# A nanobody against coenzyme PQQ synthesis protein D

The target is coenzyme PQQ synthesis protein D from Lentisphaerota, or possibly one domain of it. Its binding site combines strand residues and a short loop with neighbouring, largely hydrophobic helical surfaces.

Target: MPRHDDSRQSQPAAPVSRRDALRSIPAITPGVTYREDDDGHVLVQVPVPPRRGFLGFFQTAAGTRKVRLDSIGAFVIKQIDGRRCVADIVDAFASQYRSNRREAELCIADFLKSLTQRNIIVIGVR

Starting nanobody: QVQLVESGGSLVQPGGSLRLSCAASGRTFSIFSTGWFRQAPGKEREFVAAIGSFPGDTNYADSAKGRFTLSRDNTKNTVYLQMNSLKPDDTAVYYCAAGFSFFIVSSPSDYQYWGQGTQVTVSS

The predicted pose of the binder on its target:
């Protein structure tokens, strides 16, 4: 469907507002697991589907990709429960690390973006 | 909005020591990870070492272990790379980079902000 100008209905094509981003609810991608180790780090395991190359010439077996989070990443990923919104996670982070709210928002937004790009989480759109 | 400035690169003899500094400016949060990378002429940029926000959150390339030590001074928003027992193979431009300390990271693609580099030359 071609895009036409309708200012009352153009929100899906615009960047997500700060308020809408803060109200979004992240959740762990189905199939992703993680465990905490004795050092307070987290090992995340992300399923990797078999890969087909051009014209199906290349296939890899199904497997997992491992991603390790440090103690700060471990704290944040444990807040991602499919019920807390981003604002709640920012509040928990700012309280835990005694950071100002604005800096916490930027750090959490950047981290959640990285987790999304790595297929570790999904974030609902409005 | 993070700017990184490396300093401390110079010419040293084999076996010598140098201390590199990476000073961050702008609105920086002490939870950023800082990494050191190096690039010799004609080669790809390679990982040297990284330090996270908390003490003990360090990662060293095999070539750096036992010889290089990272430290952080959060009051000055500065990370130091102490390089001992330098070898001619350590000759390179050294870059600092800042990214999220939430990952234990060694890839250049994990870092969002980069300095301009400081030259280290190890030669007799």

Numbering is sequential along each chain. All structures and outcomes are computed predictions, untested by experiment. Each design mutates the template, the best nanobody so far, and is compared with it.

## The CDR3 core and adjoining CDR2

Phe102Asn is predicted to impair binding. In the template, this CDR3 phenylalanine lies against target Ile72, Gly73, Phe93 and Phe111, while its backbone hydrogen-bonds to Asp70. The mutant has no reliable pose, probably because a small polar amide suits this hydrophobic patch poorly.

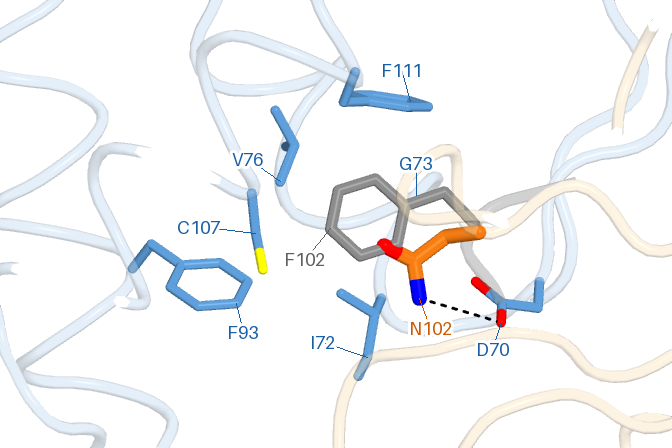
Phe102Asn near target Ile72, Phe93 and Phe111, with the old side chain gray, the new orange and target residues blue. Here and below, any dashes link polar atoms that lie close in one sampled model; the text counts only contacts that most of the models share.

Asp57Tyr + Phe103Trp is also expected to hurt. CDR2's Asp57 hydrogen-bonds to target His41, and CDR3's Phe103 nestles among target Val67, Leu69, Phe111, Ser114, Leu115 and Arg118. Both replacements add bulk, but the complex becomes uncertain and neither can be singled out.

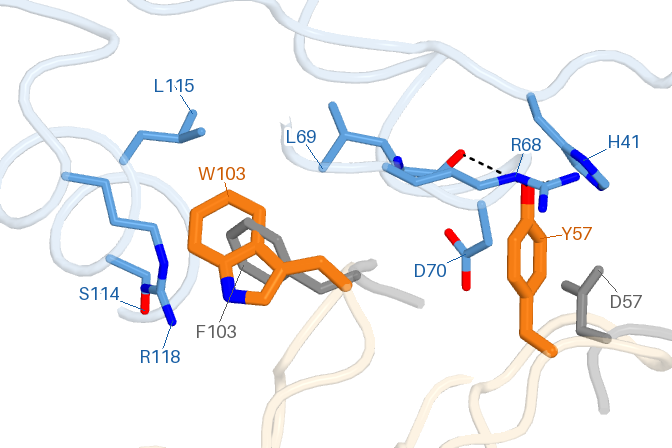
Asp57Tyr + Phe103Trp near target His41, Leu69 and Arg118.

With Phe54Trp + Phe103Leu, predicted binding is essentially unchanged, and the template stays. In CDR2, tryptophan preserves phenylalanine's contacts with target Ile72 and Tyr97. Leu103 retains only target Leu69, while binder Phe100 shifts from target Asp110 to Ser114. The contacts do not explain why the lost packing costs so little.

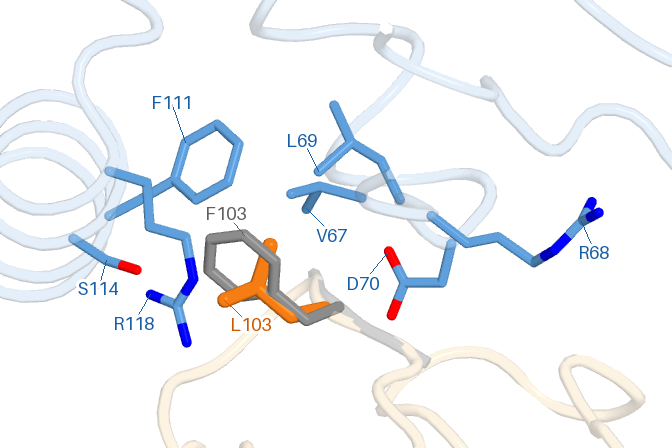
Phe103Leu near target Val67, Leu69 and Phe111.

Ile104Leu is predicted to improve binding greatly, and this design becomes the template. Leucine gives up target Leu69 but keeps His41, Arg68 and Asp70, including the backbone hydrogen bond to Arg68. Elsewhere, binder Ser53 gains a backbone hydrogen bond to target Asp70, Asp57 meets target Ser71, and Phe102 reaches target Cys107. Moving the side-chain branch away from the backbone may let both loops settle better.

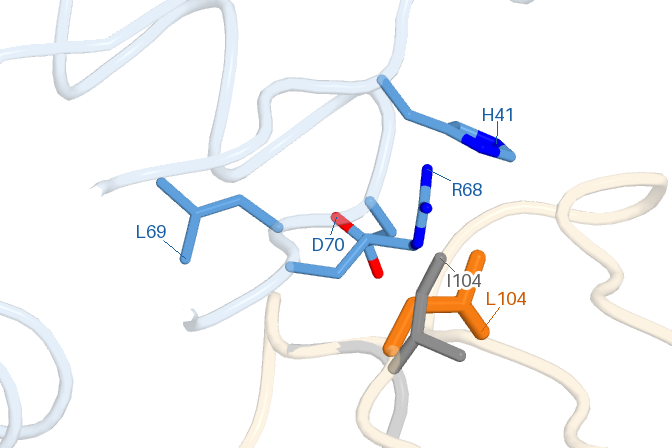
Ile104Leu beside target His41, Arg68, Leu69 and Asp70.

## The rim and the polar contacts

Ser101Ala is expected to enhance affinity and is carried forward. Both side chains merely graze target Phe111, so contacts offer no explanation. A small nonpolar group may simply sit more comfortably here than a hydroxyl.

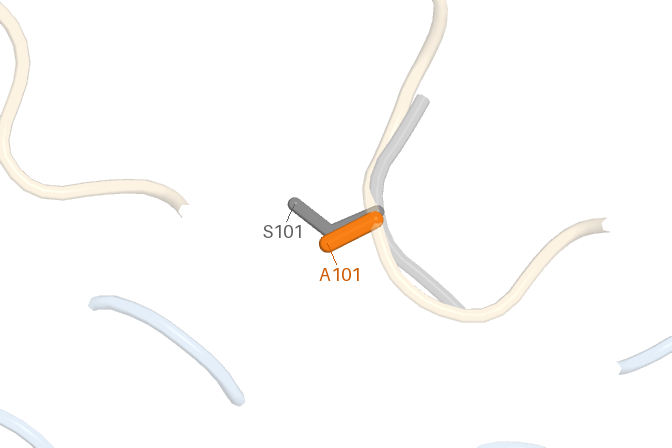
Ser101Ala, with no target residue near enough to draw.

Ser30Arg leaves predicted binding about the same and is not retained. The CDR1 serine hydrogen-bonds to target Asp110, whereas arginine finds no lasting partner, suggesting that this bond contributes little.

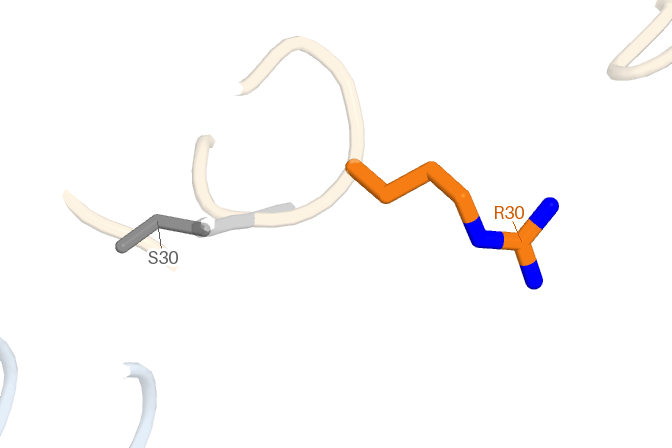
Ser30Arg, with the old binder overlaid on the new pose and no target residue within drawing range.

Asp57His is expected to reduce affinity sharply. In this template, the aspartate hydrogen-bonds to target His41 and to both the side chain and backbone of Ser71, despite the nearby negative charge of Asp70. Histidine yields no dependable pose, perhaps because its ring cannot reproduce that network.

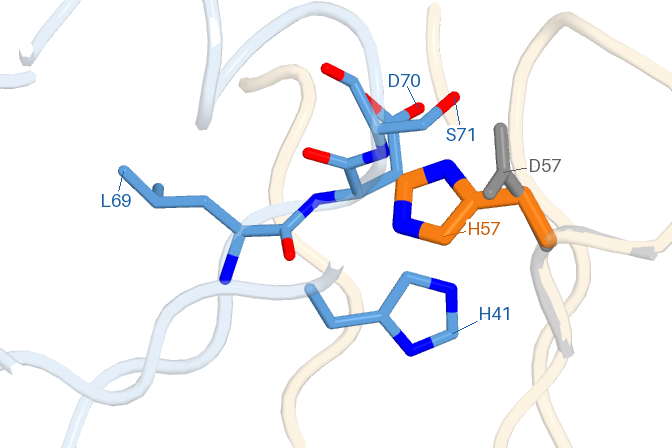
Asp57His overlaid on the template's pose, near target His41, Asp70 and Ser71.

Predicted binding is much reduced by Ala101Tyr. Where alanine only brushes the target, tyrosine contacts its Cys107 and Asp110 and hydrogen-bonds to the latter. However, binder Phe102 loses Cys107, so the added bulk may disturb a more valuable neighbour.

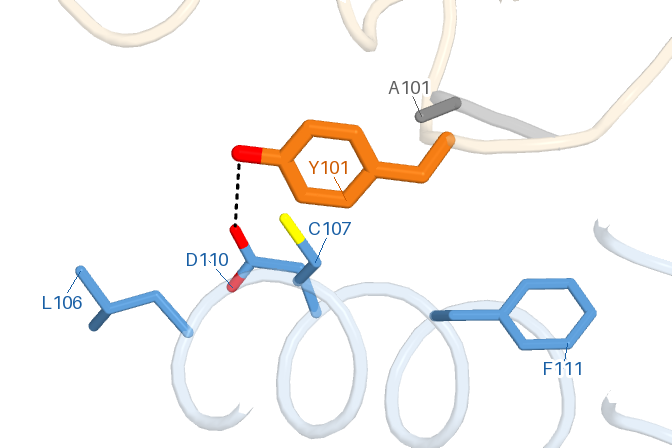
Ala101Tyr near target Cys107, Asp110 and Phe111.

## The target strand and its flanking surfaces

Leu104Arg is predicted to impair binding severely. A long, charged side chain replaces the leucine resting against target His41, Arg68 and Asp70, and no convincing pose emerges. Repulsion from Arg68 or poor fit could be responsible.

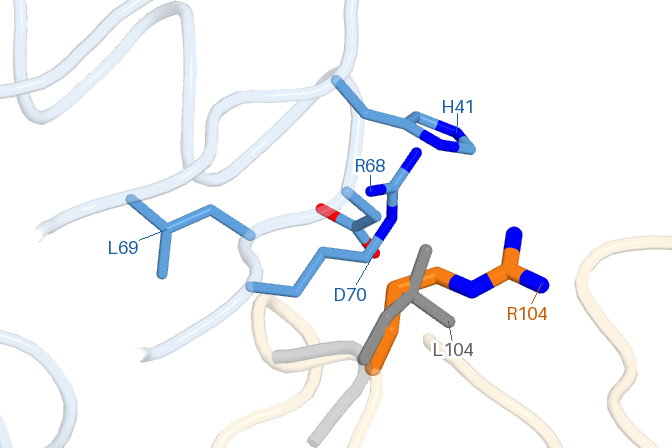
Leu104Arg beside target His41, Arg68 and Asp70.

Asp57Asn is expected to hurt badly. Asparagine is similar in size and removes the like-charge pairing with target Asp70, yet the pose becomes unreliable. Together with the histidine result, this suggests that target His41 and Ser71 favor a carboxylate, which accepts hydrogen bonds at both oxygens.

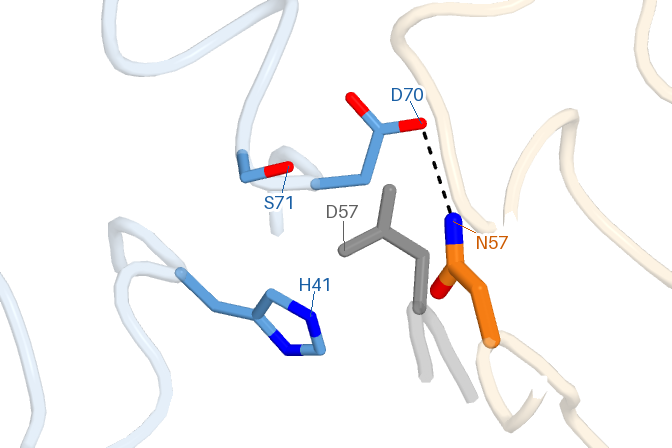
Asp57Asn near target His41, Asp70 and Ser71.

With Phe102Asn + Phe103Tyr, predicted binding is greatly reduced. Both phenylalanines contact target Phe111 and its hydrophobic neighbours, and their more polar replacements leave the complex poorly defined. Phe102Asn is already unfavorable alone, so the tyrosine's effect remains unknown.

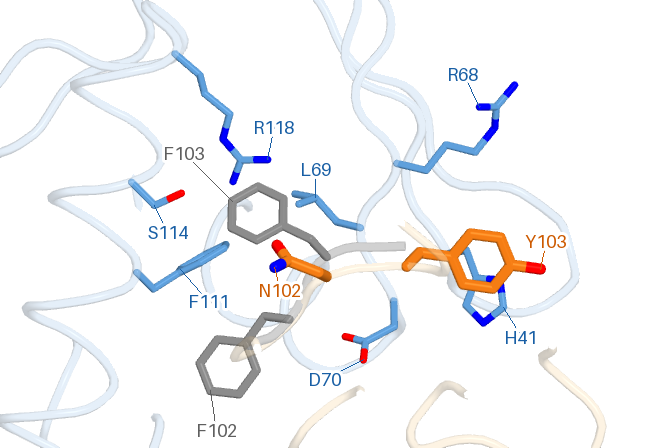
Phe102Asn + Phe103Tyr near target Leu69, Phe111 and Arg118.

Val105Asp + Ser107Asp is predicted to improve binding and becomes the template. In CDR3, valine only skims target Val67, Arg68 and Arg118, whereas Asp105 forms a salt bridge with Arg118. Binder position 107 has no persistent contact before or after, and binder Phe100 leaves target Ser114. The salt bridge is a plausible cause, although neither mutation is tested alone.

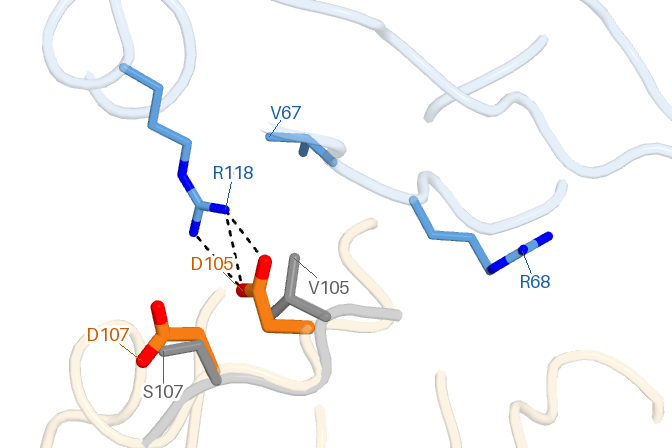
Val105Asp + Ser107Asp, with target Val67, Arg68 and Arg118.

Phe54Ile + Leu104Ser is expected to reduce affinity substantially. It removes the ring touching target Ile72 and Tyr97 and shortens the side chain against His41, Arg68 and Asp70. No trustworthy pose results, and either loss of packing could contribute.

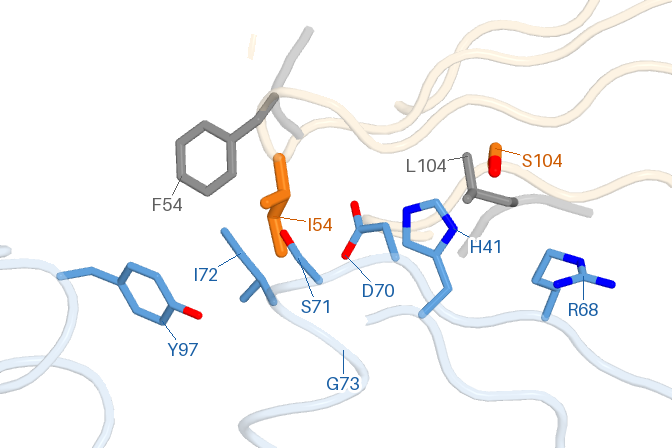
Phe54Ile + Leu104Ser overlaid on the template's pose, near target His41, Arg68, Ile72 and Tyr97.

Asp105Tyr is predicted to impair binding heavily. Tyrosine still touches target Arg118, and binder Phe100 regains target Ser114, but the salt bridge disappears. Charge pairing appears to matter more here than added surface.

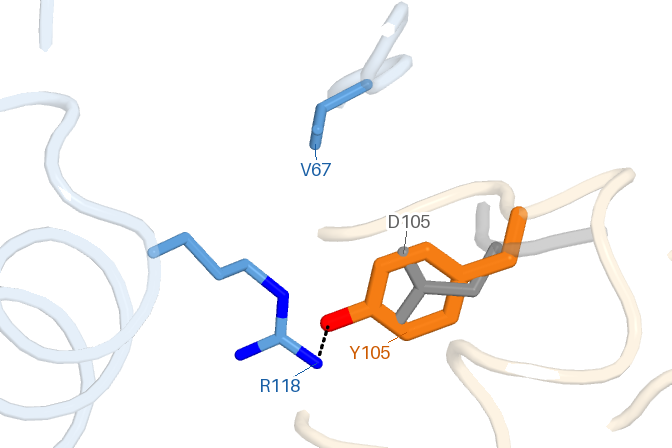
Asp105Tyr near target Val67 and Arg118.

Leu104Arg, now on the template carrying both new aspartates, is again expected to hurt greatly. This time a pose is defined: arginine keeps leucine's contacts, adds target Leu69 and hydrogen-bonds to His41, while binder Phe100 gains target Leu106, Cys107 and Asp110. However, binder Phe102 loses target Gly73 and Phe93, and the Asp105 salt bridge breaks. The new contacts seem to come at the expense of better ones.

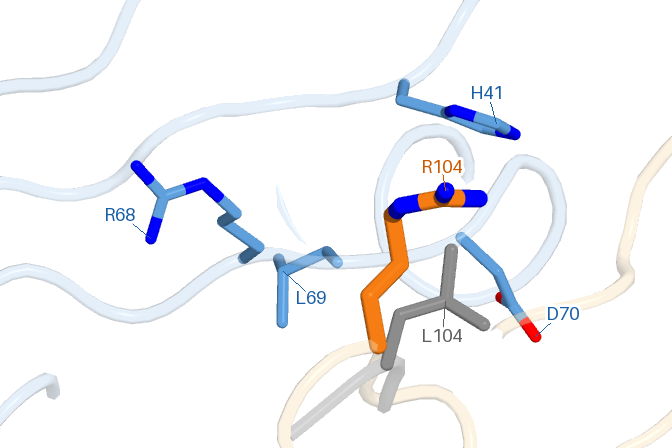
Leu104Arg among target His41, Arg68, Leu69 and Asp70.

## The whole interface

The best design carries Ser101Ala + Ile104Leu + Val105Asp + Ser107Asp. Its predicted binding is greatly improved over the start, with a confidently modelled interface.

Best design: QVQLVESGGSLVQPGGSLRLSCAASGRTFSIFSTGWFRQAPGKEREFVAAIGSFPGDTNYADSAKGRFTLSRDNTKNTVYLQMNSLKPDDTAVYYCAAGFAFFLDSDPSDYQYWGQGTQVTVSS

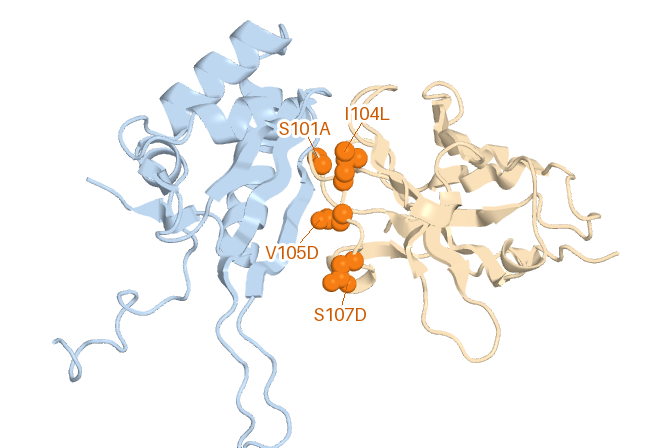
The final complex, with the target pale blue, the nanobody pale orange and mutated side chains as orange spheres.

The predictions favor a hydrophobic CDR3 core with polar support. Binder Phe102 covers the target's Ile72, Phe93 and Phe111 patch, and Leu104 lies beside His41 and Arg68, with both residues making backbone hydrogen bonds to the target. Binder Phe103 and Phe54 extend the packing, although leucine and tryptophan, respectively, are tolerated together.

Around this core, the predictions favor a small nonpolar residue at binder position 101, aspartate at 57 for target His41 and Ser71, and aspartate at 105 for target Arg118. They disfavor asparagine at 102, histidine or asparagine at 57, arginine at 104, and tyrosine at 101 or 105, even when a replacement makes new contacts.